Researcher: A phenylalanine on one of the target's helices lies amid the site, with acidic residues nearby. The target is a type II toxin-antitoxin system RelE/ParE family toxin from an unclassified Sphingomonas, possibly a single domain.

Its sequence is: MRLLWETKARNELRAILDYIGDRNVSAAARMEDAIFGTVEMVLRNPFMYRPGRVRGTREAVAHPNYVIVYKADDDTVTILAVLHARQRYP

The starting binder, a nanobody numbered sequentially along its chain, is: EVQLVESGGGLVQAGGSLRLSCVASGIDLDILIPAWYRQPPGNERDWVATILSYSRYYADSVKGRFTVSRDNAKNTLYLQMNSLEPEDTATYYCWDLRLDIWGQGTLVTVSS

In silico complex, binder last:
Amino acid sequence: MRLLWETKARNELRAILDYIGDRNVSAAARMEDAIFGTVEMVLRNPFMYRPGRVRGTREAVAHPNYVIVYKADDDTVTILAVLHARQRYP
Amino acid sequence: EVQLVESGGGLVQAGGSLRLSCVASGIDLDILIPAWYRQPPGNERDWVATILSYSRYYADSVKGRFTVSRDNAKNTLYLQMNSLEPEDTATYYCWDLRLDIWGQGTLVTVSS
Repeated sequence: MRLLWETKARNELRAILDYIGDRNVSAAARMEDAIFGTVEMVLRNPFMYRPGRVRGTREAVAHPNYVIVYKADDDTVTILAVLHARQRYP
Repeated sequence: EVQLVESGGGLVQAGGSLRLSCVASGIDLDILIPAWYRQPPGNERDWVATILSYSRYYADSVKGRFTVSRDNAKNTLYLQMNSLEPEDTATYYCWDLRLDIWGQGTLVTVSS
């Protein structure tokens, strides 16, 4: 299974982890594990998660405060965004 | 300039082992989110493994055979590959998610 990260998603993850890590390194590490643990679950079962707000996408709740927006086909998962749960999108 | 440089690839018989290295320069590895990818001949780059502060994640195809690790004092990421199979033949790349930078790759060939 291929795993791709769009530039937007990488930048969002970097910003989230930098913000948390500047205040609490242990919290940043736990957030890394929550997000990447969720990505691993998405790779195993890409169609189990709810449809996203944009047609053709899905949402996986990684943490009560953070949602992963992705798309999937037969051999590829593409991470489109990592958003705060109350963040408006598209 | 930030660079990632892989090494340790080569020719190995099936059932054998290799250890790949990825040396970071221009930045400390401990602030990065590094991963290993591999590109089999004629195919796209596939994710292999990611190392985080406390956890490691692996593609199902390598779980139990490959181990990712790092030595922050040497600014180096490692991939220990055991029980190699011909299907593991690929160019192996290290990649950093935070900066979106790739190494040049190191070729691993597994002969039957």

Modeller: Every structure and binding outcome here is a computer prediction, not a measurement. Each trial is compared with the baseline, the best design so far.

Researcher: Binder Y57, in CDR2, hydrogen-bonds to the backbone of target D33 and lies against F36, G37 and E40. Tighter or looser predicted binding after Y57->F?

Modeller: Looser, so the baseline stays. Only a hydroxyl is removed, but without a reliable pose, blaming its lost bond is a guess.

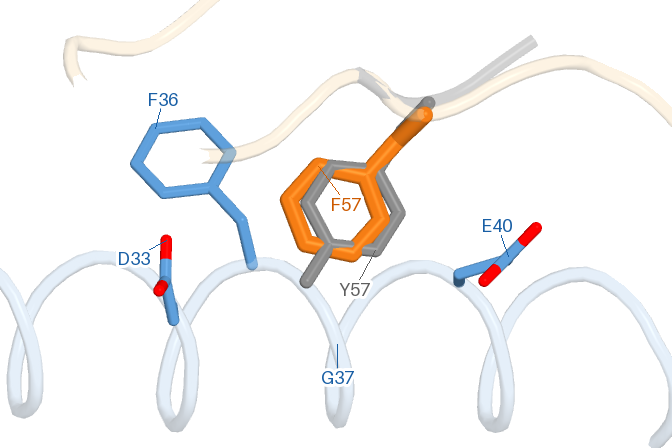
Y57->F beside target D33, F36, G37 and E40, with the old side chain gray, the new one orange and target residues blue. Each close-up shows one of several predicted models, with close polar atoms joined by dashes; the discussion ignores those that don't recur across predictions.

Researcher: Would Y57->L, at that same spot, be a step backward?

Modeller: No, a predicted step forward, and it becomes the baseline. Leucine keeps contact with target F36 and E40, while binder I33 and S53 reach E32, and S53 also meets A29. The loop may be settling better, and tyrosine's hydrogen bond appears dispensable.

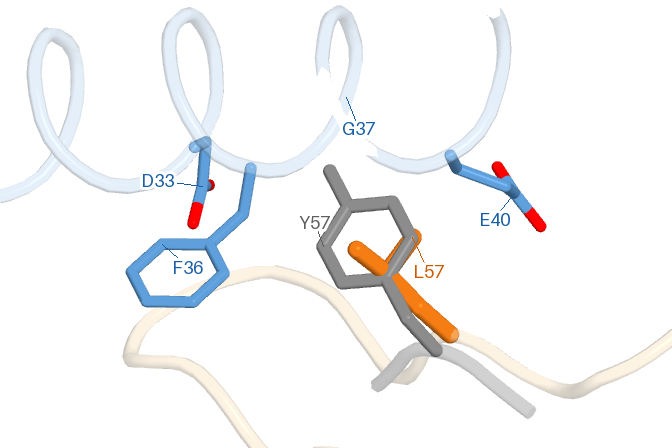
Y57->L with target D33, F36, G37 and E40.

Researcher: Binder S55, also in CDR2, hydrogen-bonds to target D33, and L57 rests on F36 and E40. What's the verdict on S55->G with L57->Y?

Modeller: Unfavorable: weaker computed binding, with an uncertain pose. Glycine cannot make serine's side-chain bond, but the previous gain is undone too, so the blame is unclear.

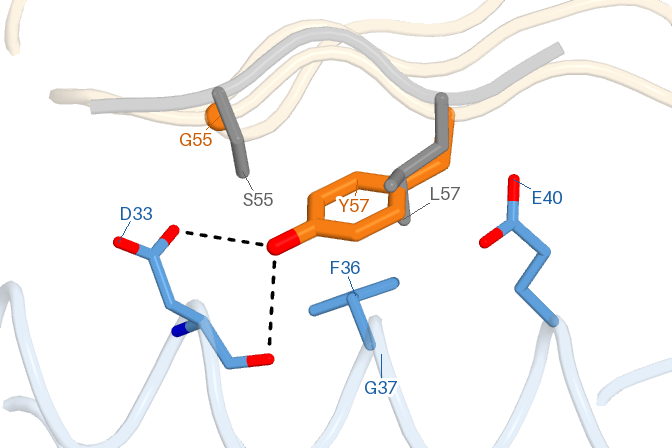
L57->Y and S55->G with target D33, F36, G37 and E40.

Researcher: Binder R98, in CDR3, contacts target R14 and forms a salt bridge with D18, while L57 still covers F36. True or false: with L57->N and R98->E, the binder falls below the baseline.

Modeller: True, it is predicted to bind far less well, and no dependable pose emerges. Glutamate might repel target D18, and asparagine may be too polar for F36.

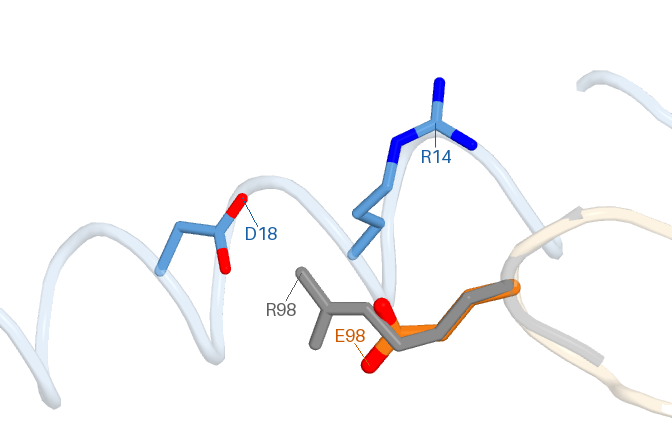
R98->E laid onto the earlier pose, with target R14 and D18.

Researcher: Binder Y54, in CDR2, touches target A29 and D33, and R98 still pairs with D18. Does the binder do better with Y54->L and R98->W?

Modeller: Yes, far better in the prediction, and both carry forward. L54 adds target R30 to its contacts. W98 gives up the salt bridge and lies across target L13, R14 and L17, where a broad ring could bury nonpolar surface. The binder's framework also gains contact with target M1, though some CDR2 packing disappears. Neither mutation can take sole credit.

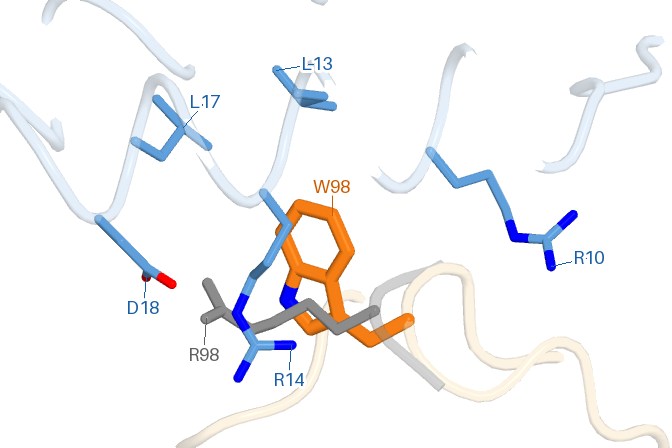
R98->W with target R10, L13, R14, L17 and D18.

Researcher: Binder S53 hydrogen-bonds to target E32 through both backbone and side chain. Quick question: does S53->F improve binding?

Modeller: No, predicted binding is much worse. F53 keeps the backbone bond and reaches target R14, but the binder shifts, and its framework residues Y37 and E44 lose their hold on target L3 and R2. The ring probably needs more room than the original pose allows.

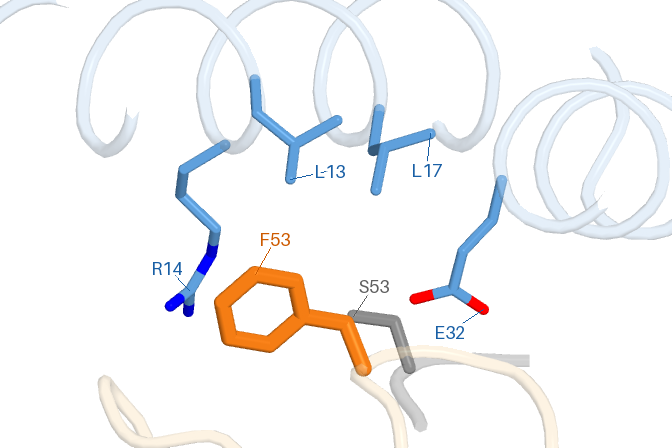
S53->F with target L13, R14, L17 and E32, the old binder laid onto the new pose.

Researcher: Binder I33, in CDR1, touches target F36; L52 touches E32 and F36; S53 bonds to E32; and L54 covers A29, R30 and D33. Tighter or looser after I33->L, L52->H, S53->I and L54->I?

Modeller: Looser, as modelled. L33 and H52 keep their predecessors' contacts, but the pose moves, with I53 and I54 reaching target L17 and the same framework contacts breaking. That echoes S53->F and suggests bulk at binder position 53, though the other mutations may contribute.

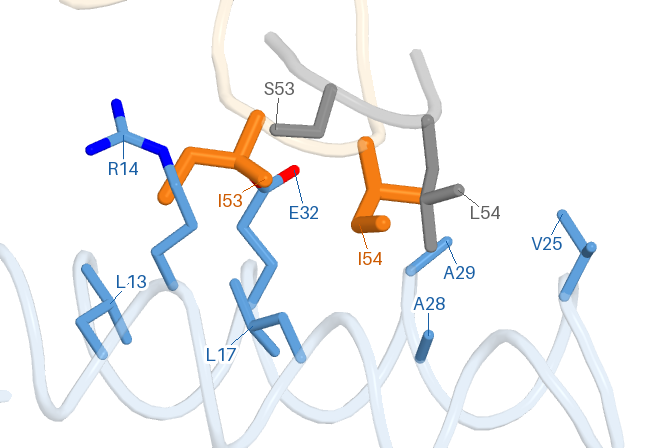
L54->I and S53->I near target L13, R14, L17, A28, A29 and E32, the old binder laid onto the new pose.

Researcher: Binder Y58, in CDR2, only grazes target E40. Would Y58->F be a step backward?

Modeller: No, more like standing still in predicted binding, so the baseline keeps tyrosine. Phenylalanine is just as peripheral, and the hydroxyl seems to add little.

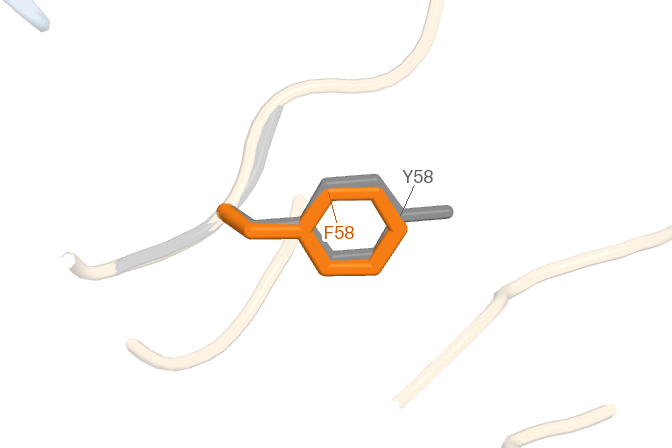
Y58->F, with no target residue close enough to draw.

Researcher: Binder S55 bonds to target D33 and Y58 skims E40. In CDR3, W95 brushes target W5, while L97 sits against W5, R10 and F36, with a backbone bond to R10. What's the verdict on S55->N, Y58->F, W95->F and L97->F?

Modeller: Unfavorable: much weaker predicted binding. N55 loses its bond and F95 has no stable contact. F97 adds target L13 but loses the R10 bond, and framework contacts with target M1 and L3 break. Y58->F was neutral alone, so the other mutations are likelier causes.

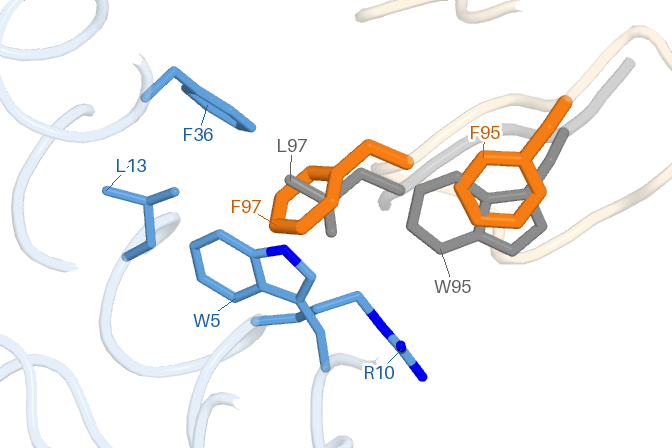
L97->F and W95->F with target W5, R10, L13 and F36.

Researcher: Binder L57 and L97 both lean on target F36. True or false: with L57->V and L97->A, the binder no longer matches the baseline.

Modeller: True, computed binding drops sharply, and the pose is unresolved. Both side chains shrink, plausibly leaving gaps around target F36 and W5.

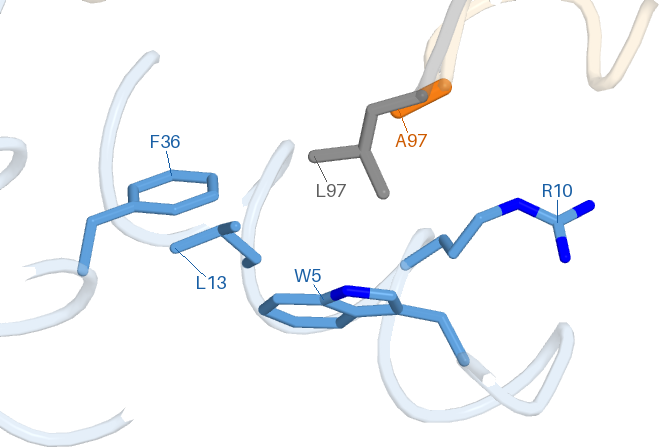
L97->A laid onto the earlier pose, with target W5, R10, L13 and F36.

Researcher: Binder I33 and L97 meet target F36, L54 lies by R30, and W98 covers L13, R14 and L17. Does it bind better with I33->L, L54->R, L97->Q and W98->Y?

Modeller: No, the prediction is far worse, with no trustworthy pose. Arginine could repel target R30, glutamine brings polarity to a greasy patch, and tyrosine covers less than tryptophan. These possibilities cannot be separated.

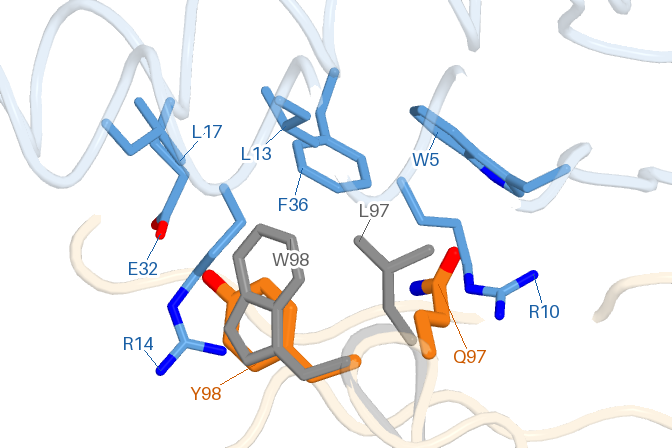
W98->Y and L97->Q laid onto the earlier pose, near target W5, R10, L13, R14, L17 and F36.

Researcher: Binder D100, in CDR3, packs against target R10 and forms a salt bridge with it. Does D100->E help?

Modeller: No, it is expected to bind worse. Glutamate keeps both interactions, so the contacts don't explain it. Perhaps the longer, more flexible side chain costs more to hold still.

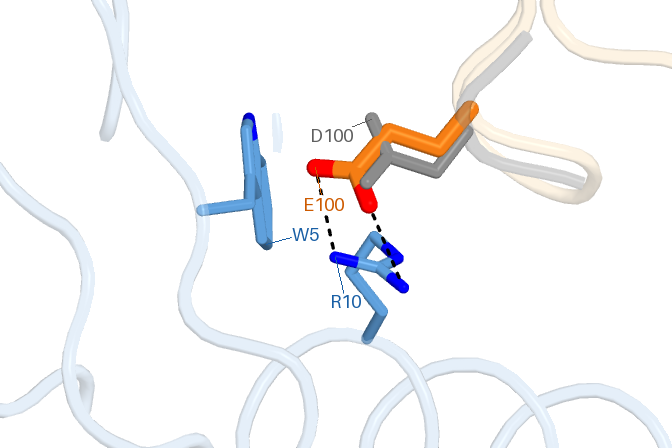
D100->E with target W5 and R10.

Researcher: Binder I33 rests against target F36. Tighter or looser after I33->L alone?

Modeller: Tighter in the prediction, giving a new baseline. Leucine still meets target F36, and binder W95 now packs against target W5. Moving the side chain's branch may let its neighbours fit better. This mutation was probably not what hurt the earlier combinations.

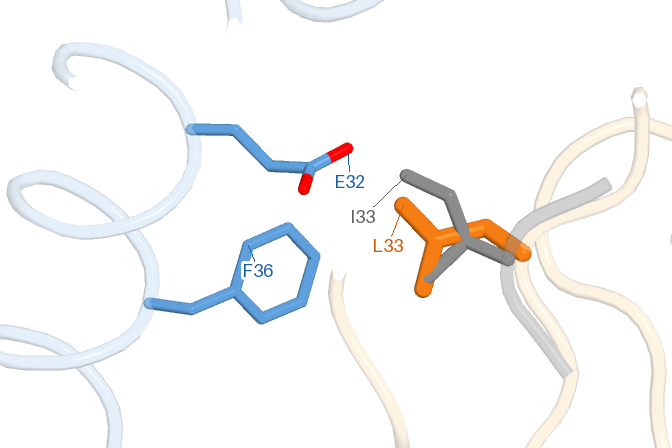
I33->L with target E32 and F36.

Researcher: Binder S55 bonds to target D33, L57 and L97 flank F36, and D100 pairs with R10. Would S55->T, L57->V, L97->F and D100->T be a step backward?

Modeller: Yes, predicted binding worsens greatly, and the binder finds no convincing placement. Threonine cannot keep the salt bridge, and packing around target F36 probably changes, but no single cause is isolated.

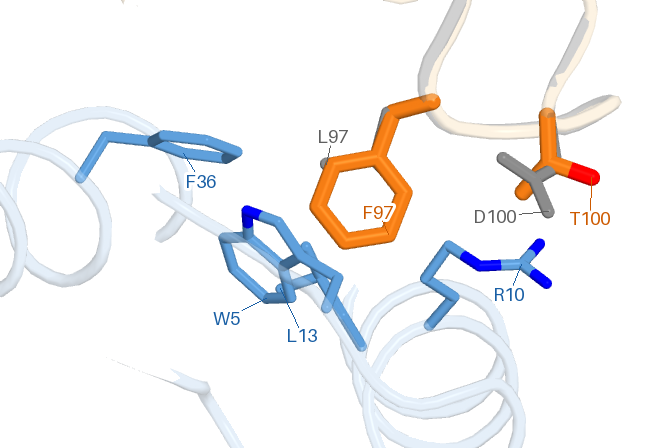
L97->F and D100->T laid onto the earlier pose, with target W5, R10, L13 and F36.

Researcher: Binder Y58 still hardly reaches target E40. What's the verdict on Y58->R?

Modeller: Unfavorable: far weaker modelled binding. Arginine makes no salt bridge with target E40, and binder W47, L57 and W95 lose contacts with target M1, E40 and W5, respectively. Since phenylalanine was tolerated, a ring here may support the binder's own shape.

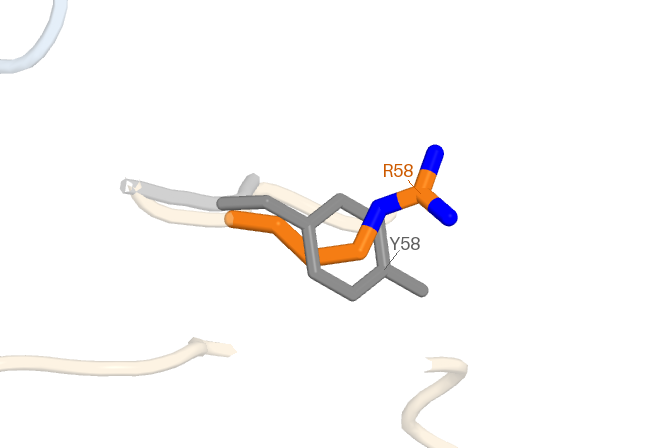
Y58->R, with no target residue near enough to show.

Researcher: Binder I31, in CDR1, has no consistent contact with the target. True or false: with I31->D, the binder falls below the baseline.

Modeller: True, it is predicted to bind far less well, with no credible pose. Interface contacts offer no explanation. Isoleucine may brace the loop from within, where a charge would be disruptive.

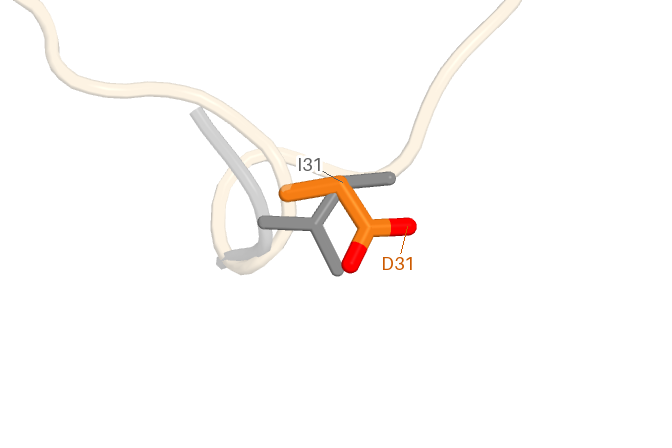
I31->D laid onto the earlier pose, with no target residue close enough to draw.

Researcher: Binder L52 touches target E32 and F36, S53 bonds to E32, L57 meets F36 and E40, and L99, in CDR3, has no steady partner. Does it bind better with L52->G, S53->A, L57->F and L99->R?

Modeller: Yes, better by prediction, and all four enter the baseline. G52 and R99 hardly touch the target. A53 keeps the backbone bond to target E32 and adds A29, while F57 spans D33, F36, G37 and E40. Binder T50 regains target F36, and S55 and Y58 gain backbone bonds, although E44 loses its salt bridge with target R2. Phenylalanine at 57 hurt the starting design, so context matters: smaller neighbours may now let CDR2 sit closer.

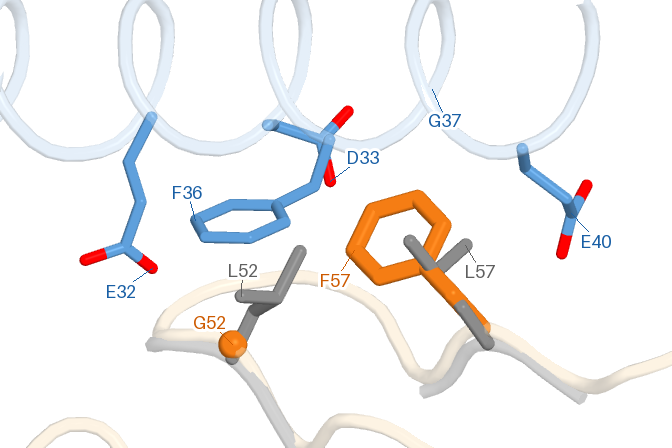
L57->F and L52->G with target E32, D33, F36, G37 and E40.

Researcher: Binder L33 contacts target F36, and W95 lies against W5 and R10. Does L33->F with W95->L improve binding?

Modeller: No, computed binding falls steeply. F33 adds target E32 and binder E44 recovers its salt bridge, but L95 loses steady contact, D46 leaves target M1, and binder R99 nears the like charge of target R14. Losing tryptophan's broad surface may matter, though crowding by F33 could too.

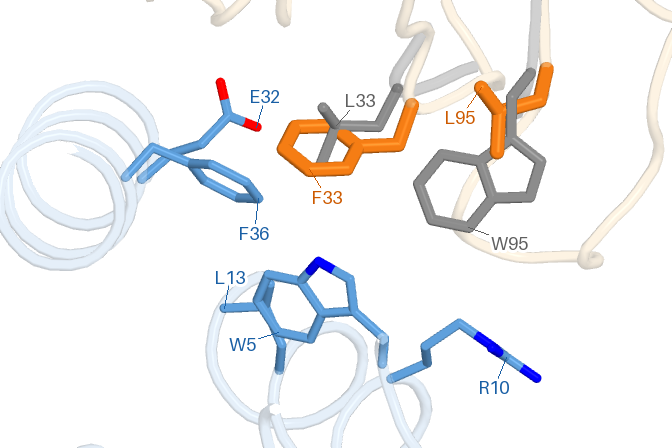
L33->F and W95->L with target W5, R10, L13, E32 and F36.

Researcher: Which design is best overall?

Modeller: The one carrying I33->L, L52->G, S53->A, Y54->L, Y57->F, R98->W and L99->R. It is predicted to bind far better than the start, with a confidently modelled interface.

Its sequence is: EVQLVESGGGLVQAGGSLRLSCVASGIDLDILLPAWYRQPPGNERDWVATIGALSRFYADSVKGRFTVSRDNAKNTLYLQMNSLEPEDTATYYCWDLWRDIWGQGTLVTVSS

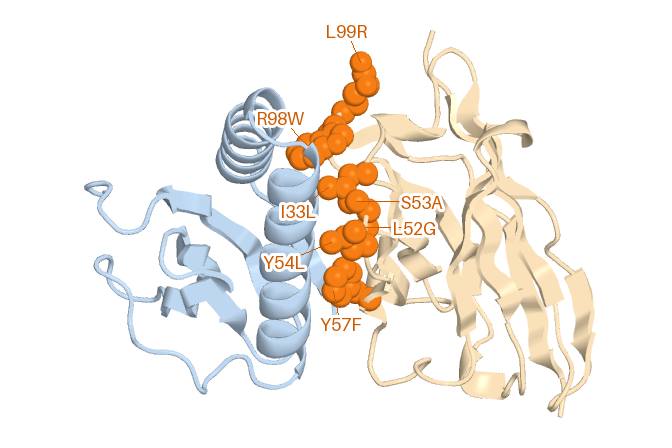
The final complex, with the target pale blue, the binder pale orange and side chains that differ from the start as orange spheres.

Researcher: What does this target want from a binder?

Modeller: The predictions favor nonpolar cover for target F36, supplied by binder L33, L97 and, depending on its neighbours, leucine or phenylalanine at 57. They favor designs with tryptophan at binder 95 against target W5, tryptophan at 98 over L13, R14 and L17, and leucine at 54 by A29 and R30, although those choices were tested only in combinations.

Around that core, they favor binder S55 bonding to target D33, aspartate over glutamate at 100 facing target R10, and a framework that stays against target M1, R2 and L3. They disfavor bulk at binder 53, shrinking 57 and 97 together, aspartate at 31 and arginine at 58, even though those last two positions have little or no side-chain contact with the target.